# Fitting a nanobody to a putative Melvirus endolysin

An isoleucine stands out from one helix of this target, a greasy knob with charged residues on one side and a short loop on the other. The protein is a putative endolysin from Melvirus, possibly a single domain of it, and the binder is a nanobody. All structures and binding effects here were computed, not measured.

Target sequence: MQIKYDYQELKSFIHELLDKISIASNRPGIYKSHVAEVLLMIAAHESKGTEYREQLGGGPAKGIFQIEPETHDSIWDNSDIIHEVAKSCGIRRNVDLLENDDVYSVFMARMYIAMDSNPCPKPPSYKNMAKYCKEYWNRTGKATWEKYNDDYMAYKRGDI

Starting nanobody: QVQLQESGGGLVQPGGSLRLSCIASGRIDSIRATGWFRQVPGKERTFVSGITKSGSSAYYVNSVKGRFTISRDRAKNTVYLQMNSLKPEDTAVYYCAAFGRDEPSAYWGQGTQVTVSS

Here is the predicted structure of the unmutated complex.
Amino acid sequence: MQIKYDYQELKSFIHELLDKISIASNRPGIYKSHVAEVLLMIAAHESKGTEYREQLGGGPAKGIFQIEPETHDSIWDNSDIIHEVAKSCGIRRNVDLLENDDVYSVFMARMYIAMDSNPCPKPPSYKNMAKYCKEYWNRTGKATWEKYNDDYMAYKRGDI
Amino acid sequence: QVQLQESGGGLVQPGGSLRLSCIASGRIDSIRATGWFRQVPGKERTFVSGITKSGSSAYYVNSVKGRFTISRDRAKNTVYLQMNSLKPEDTAVYYCAAFGRDEPSAYWGQGTQVTVSS
Repeated sequence: MQIKYDYQELKSFIHELLDKISIASNRPGIYKSHVAEVLLMIAAHESKGTEYREQLGGGPAKGIFQIEPETHDSIWDNSDIIHEVAKSCGIRRNVDLLENDDVYSVFMARMYIAMDSNPCPKPPSYKNMAKYCKEYWNRTGKATWEKYNDDYMAYKRGDI
Repeated sequence: QVQLQESGGGLVQPGGSLRLSCIASGRIDSIRATGWFRQVPGKERTFVSGITKSGSSAYYVNSVKGRFTISRDRAKNTVYLQMNSLKPEDTAVYYCAAFGRDEPSAYWGQGTQVTVSS
């Protein structure tokens, strides 16, 4: 029942959704093309874009960005902007949406990235984007920045 | 720089209609989206409706869905807000905002007053 999006479909979905959120919240910085591309790289690595939304091997992570419920709650509890942005967009806190609601998942991933005081890297450096994903998104995990970069490029080519 | 000019506000009875216009000038090729916001005195400015440059993605706050329609005339660099079935709670100053590619802030018009009153 899960829709699998190819690279262009997921890219368009993320870009359009962030654009909507930025307008509705009057926060233009929520949508920048390079931030949308960082989220696309995370999804390519974490779930092969949209291949799965449950954690392989039975762990707690959910959705196309593989966000754990504990992380979801931490974002809501600690983000300076999430409550105002969510209200502007008609989004309500609901951990049960994390697995299967891709709109909610993109929103949560974007709010997580917004908590980072360091700016997202800009094109043309996909290497720097991948290093950002490793350093901020997957700091304590086993994946390497090379893996983030390789997964993104494979997804872009249609290999995954 | 982008300059925006709203027009079309006024006084209307409940159930009536108004059409707001937002004309953009200047570096309009940098605009990725245009939105309408409204503000009641003493309260913060709130989102009403938005439309992307392509015009294929229109967004509305829930309280105006089915009553308000946003549209774009690309030839005139104008965004419209058709407001039907107006209610007293729609009374506000309506502002047009333009969102530029990679810009830190939106560009704003001066606002147009909409008053819905018996």

Numbering runs sequentially along each chain, without an antibody scheme.

At the start, the binder's A33, F47 and F99 surrounded that isoleucine, target I23, while framework residues F37 and W108 lay against target N26. Binder R32 formed a salt bridge with target D19, hydrogen-bonded to S22 and the P28 backbone, and rested on Y31.

## The helix and its neighboring loop

The first candidate paired T52S in CDR2 with F99N in CDR3. T52 had grazed target D19, and F99 had covered target I23, N26 and P28. The predicted effect was to reduce binding sharply, with no reliable pose. A small amide is probably a poor substitute for a ring on this largely nonpolar patch, though T52S may have contributed.

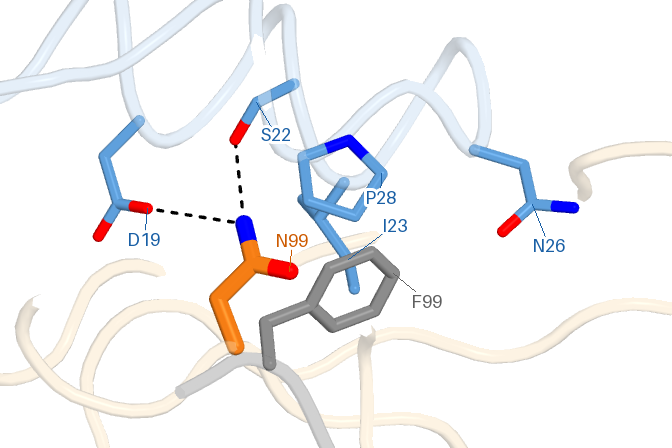
F99N near target I23, N26 and P28, with the old side chain gray, the new one orange and target residues blue. These views use one predicted model apiece and draw its polar contacts as dashes; the text follows the consensus of the predictions, so the two can differ.

Next came Y59Q and E103V. In CDR2, Y59 had leaned on target K20, while E103 in CDR3 had only brushed target P28. With these mutations, the binder appeared in the model to bind far less tightly and had no clear placement. Glutamine may lack the flat surface that tyrosine offers to lysine's hydrocarbon stem.

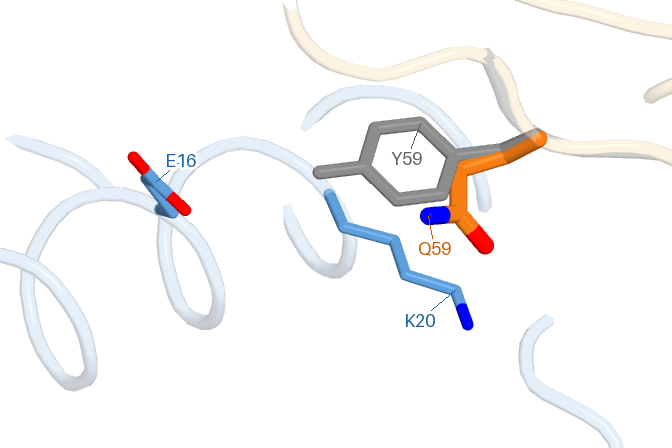
Y59Q near target E16 and K20, overlaid on the earlier design's pose.

S57N and P104D changed marginal contacts: CDR2's S57 with target E16, and CDR3's P104 with target P28. This variant was predicted to leave the binder much less able to bind. Its pose was uncertain, and such light contacts do not explain the drop.

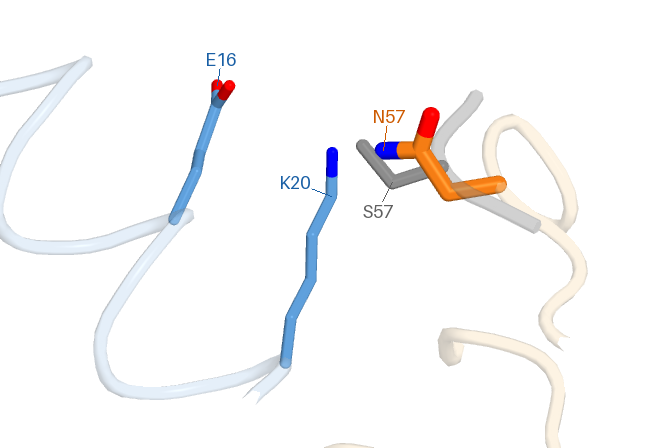
S57N beside target E16 and K20.

Another candidate combined R32Y, Y59D, F99Q and D102E. It replaced the arginine bridging to target D19, the rings on target K20 and I23, and an aspartate skimming target K32 and S33. The computed bond with the target was far weaker than in the starting design, and no dependable pose emerged. Losing a charge pair and aromatic packing together was a plausible cause.

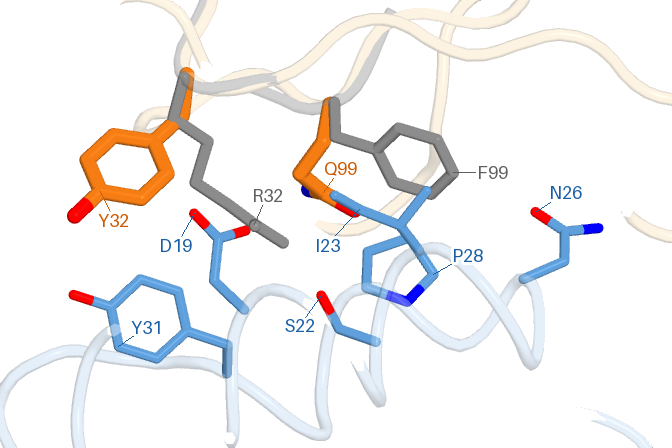
R32Y and F99Q near target D19, I23 and P28, overlaid on the earlier design's pose.

## CDR3 along the target loop

P104D was then paired with A106K. Both original residues had sat at the edge of target P28, and A106 had also grazed target N26. The pair produced tighter predicted binding and became the best design so far. K106 hydrogen-bonded to the side chain and backbone of target N26 and lay against N26 and P28, whereas D104 still only brushed P28. Lysine's reach and donor tip seem the likelier explanation, although it was not tested alone.

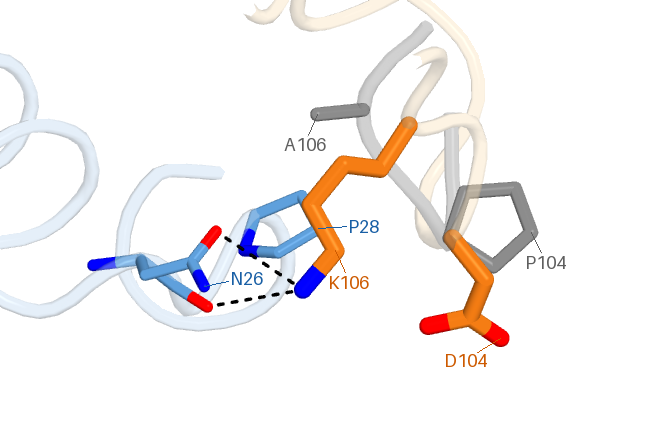
A106K and P104D beside target N26 and P28.

On that background came F99L, E103Q, S105N and K106T. F99 and K106 had both covered target N26 and P28, and S105 had grazed P28. E103 had by now settled against target K32 and formed a salt bridge with target K122. Against the best design so far, predicted binding was judged far worse, with no trustworthy pose. The shorter leucine and threonine may have left the loop poorly covered.

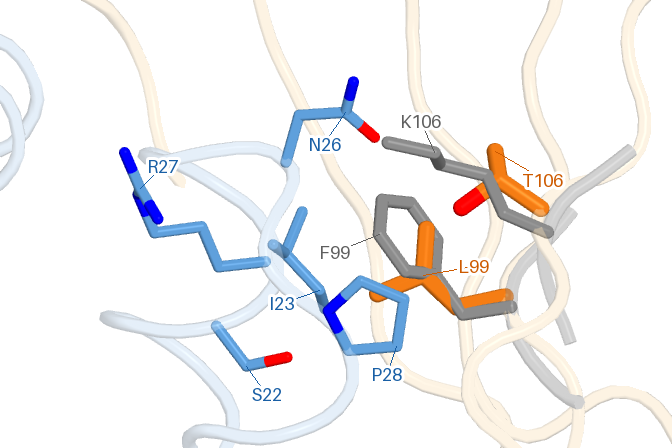
F99L and K106T near target I23, N26 and P28.

## CDR1, CDR2 and the charged flanks

D29S, R32N, S54R and E103S followed. Binder D29 and S54 had no lasting contacts, while R32 and E103 had paired with target D19 and K122, respectively. The modelled effect was to reduce binding greatly and leave the pose unresolved. Asparagine has neither arginine's charge nor its length, making R32N a reasonable suspect.

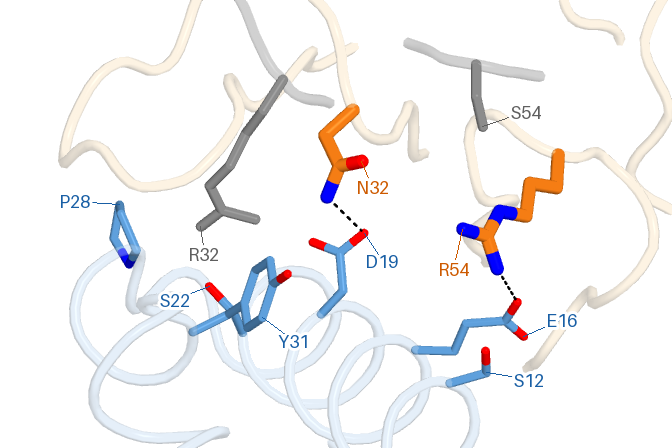
R32N and S54R near target S12, E16, D19 and P28.

The next candidate joined G55K to E103S. G55 in CDR2 had made no steady contact, and E103 had engaged target K32 and K122. With this pair, the binder was predicted to bind much more tightly, and both mutations were carried forward. K55 hydrogen-bonded to target S12 and lay against target E16. S103 gave up the salt bridge and merely brushed target P28 and K32, but neighboring D102 gained hydrogen bonds to the side chain and backbone of target S33. A positive charge near E16 may have helped, as may extra room for CDR3 to settle.

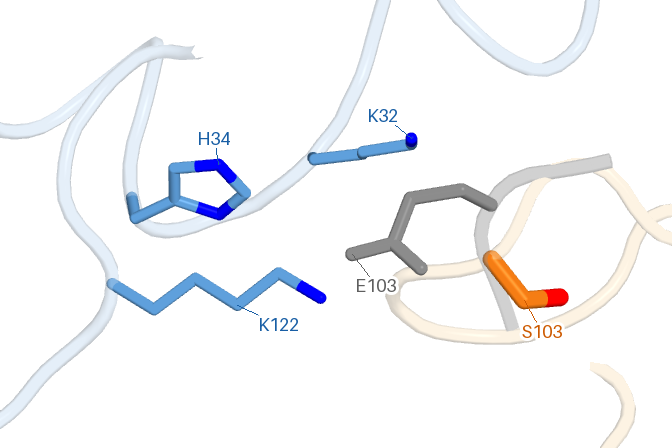
E103S near target K32, H34 and K122.

A33M, G50E, Y59H and S103F came together. Binder A33 had pressed on target I23, G50 had grazed it, and Y59 had spanned target K20 and I23. S103 had lightly touched target P28 and K32. This variant was expected to leave the binder far less able to bind, and it could not be placed reliably. Larger side chains may have crowded I23, with glutamate also bringing charge to a greasy surface.

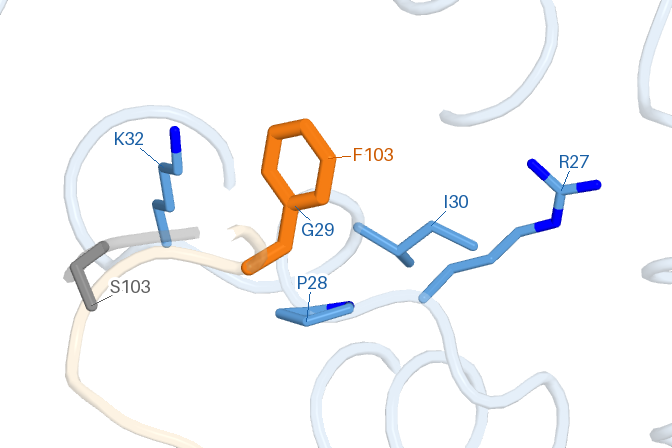
S103F near target P28, G29 and K32, overlaid on the earlier design's pose.

## The rim and the polar contacts

I28T, S57N, G100I and R101I altered the periphery. S57 had brushed target E16, while binder I28 in CDR1 and G100 and R101 in CDR3 had no persistent contacts. The predicted bond was stronger than in the best design so far, and all four mutations were kept. N57 still only brushed E16, the other new residues stayed clear, and K55 lost its earlier hydrogen bond and packing. The contacts do not explain the gain. S57N and P104D, unfavorable together in the starting design, now coexisted, so context apparently mattered.

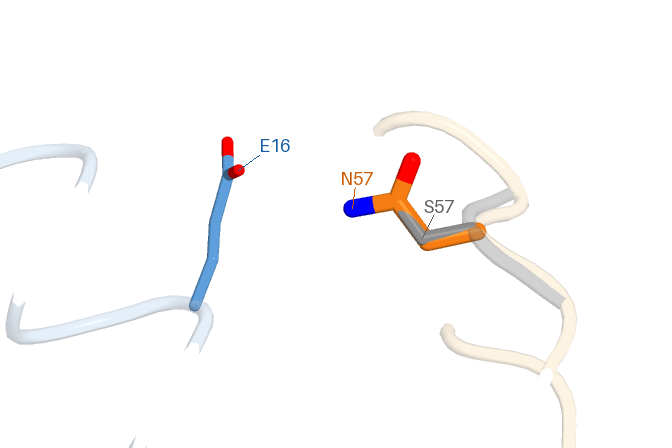
S57N beside target E16.

R32N returned alongside D102L. R32 had held its network around target D19, and D102 had hydrogen-bonded to target S33. The pair produced much weaker computed binding and no settled pose. Leucine's side chain cannot hydrogen-bond, so polar anchors may have been lost in both CDR1 and CDR3.

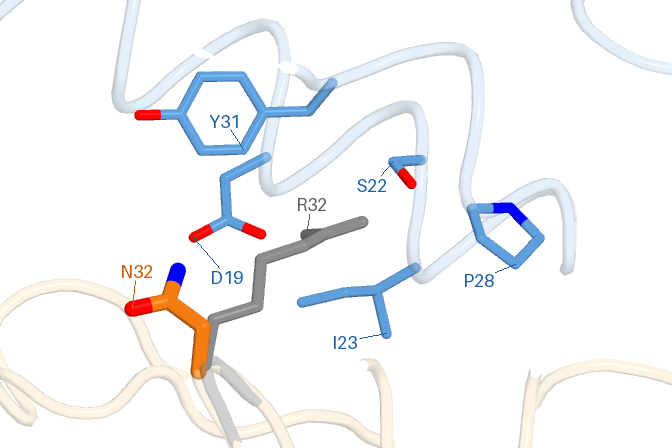
R32N near target D19, S22 and P28, overlaid on the earlier design's pose.

Then came G35A, Y59E, D102S and D104R. Binder G35 had grazed target I23, Y59 had covered target K20 and I23, and D102 had held target S33. D104 had by now formed a salt bridge with target K32. Predicted binding was judged far worse, without a credible pose. Putting arginine opposite that lysine could have turned attraction into repulsion, though the other mutations may share the blame.

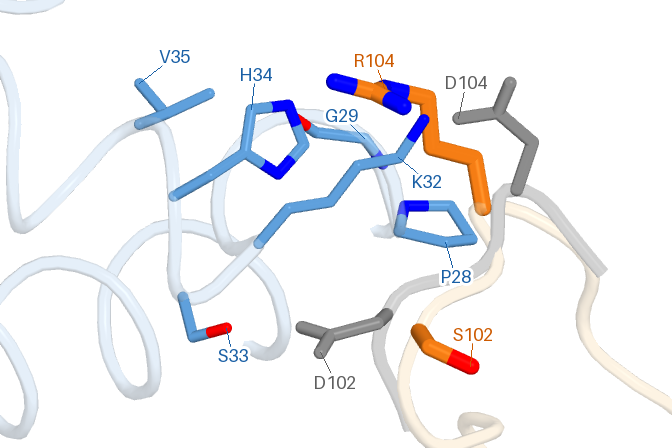
D104R and D102S near target K32 and S33, overlaid on the earlier design's pose.

## Around the isoleucine and the loop's edge

A33S and S103Y changed the alanine against target I23 and the serine skimming target P28 and K32. Their predicted effect was to reduce binding substantially. Yet S33 of the binder kept its I23 contact and hydrogen-bonded to target D19, while Y103 still touched only lightly. Binder T52 gained a hydrogen bond to target E16, and R32 added packing on D19 and a bond to the target's Y31 backbone. These contacts do not account for the loss: extra hydrogen bonds need not mean a better design.

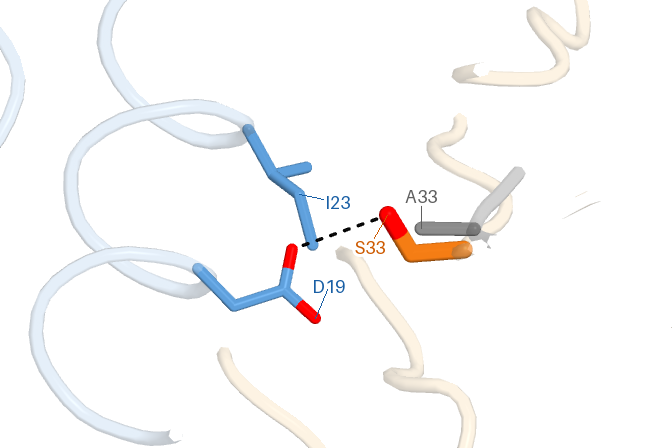
A33S beside target D19 and I23.

R32N, Y59E, D102Y and K106Y replaced the residues holding target D19, K20, S33 and N26, respectively. With them, the binder appeared in the model to bind far less tightly and found no convincing position. So many anchors changed that no single cause could be identified.

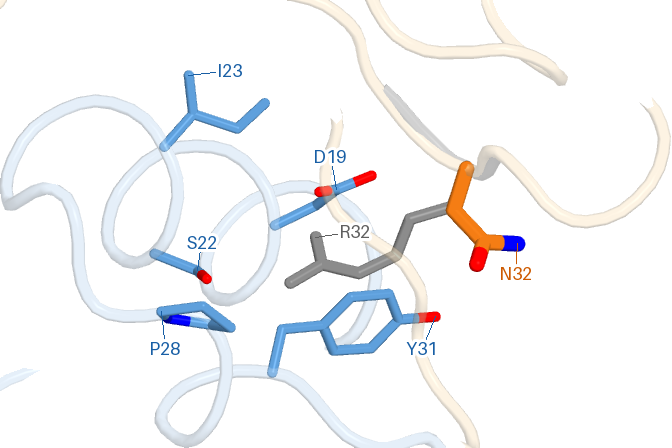
R32N near target D19, S22 and Y31, overlaid on the earlier design's pose.

R32H, G50Y, K55H and S103I were also tried together. R32 had paired with target D19, and K55 now had a salt bridge to target E16. G50 had grazed target I23, and S103 target P28 and K32. The variant was predicted to leave the binder much less able to bind, with its pose in doubt. Histidine, shorter and mostly neutral, probably could not sustain either salt bridge.

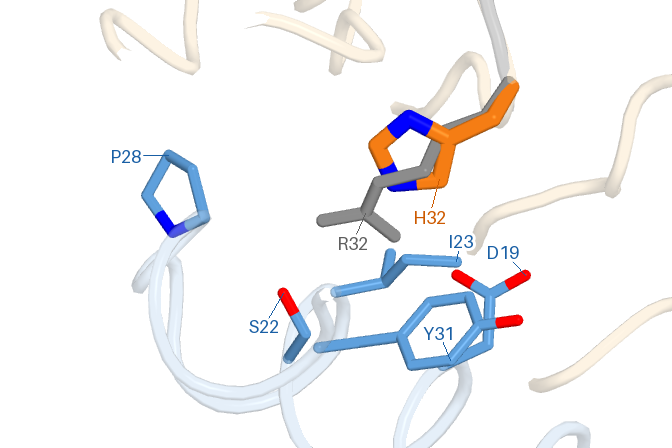
R32H near target D19, S22 and P28, overlaid on the earlier design's pose.

## What this target wants

The best design overall carried I28T, G55K, S57N, G100I, R101I, E103S, P104D and A106K. Its predicted binding was far better than the starting nanobody's, and its interface was modelled with confidence.

Final nanobody: QVQLQESGGGLVQPGGSLRLSCIASGRTDSIRATGWFRQVPGKERTFVSGITKSKSNAYYVNSVKGRFTISRDRAKNTVYLQMNSLKPEDTAVYYCAAFIIDSDSKYWGQGTQVTVSS

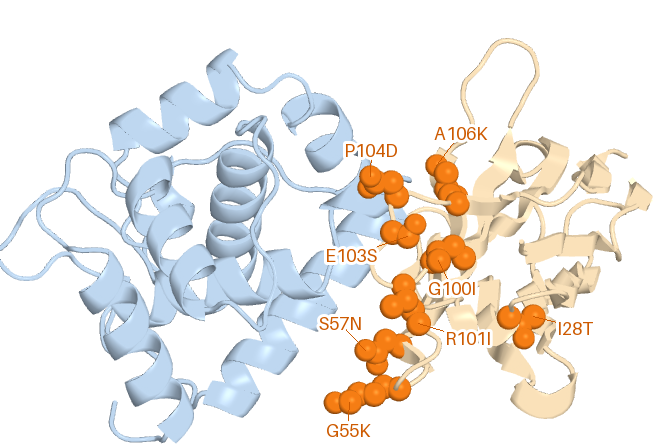
The final complex, with the target pale blue, the binder pale orange and side chains that differ from the start as orange spheres.

The predictions favor a nonpolar cradle for target I23, built from the binder's small A33 and aromatic F47, Y59 and F99. For the target's N26 and P28, they favor a long hydrogen-bond donor, K106, alongside F99, with F37 and W108 supporting N26.

Around that core, they favor complementary charges and polar partners: binder R32 for target D19, K55 for target E16, D104 for target K32, and D102 for target S33. A small serine at binder position 103 appeared to suit this arrangement.

The predictions argue against replacing R32, Y59 or F99, enlarging the small residues near I23, putting bulk at 103 or reversing the charge at 104. Every mutation was tested alongside others, so these preferences remain inferences.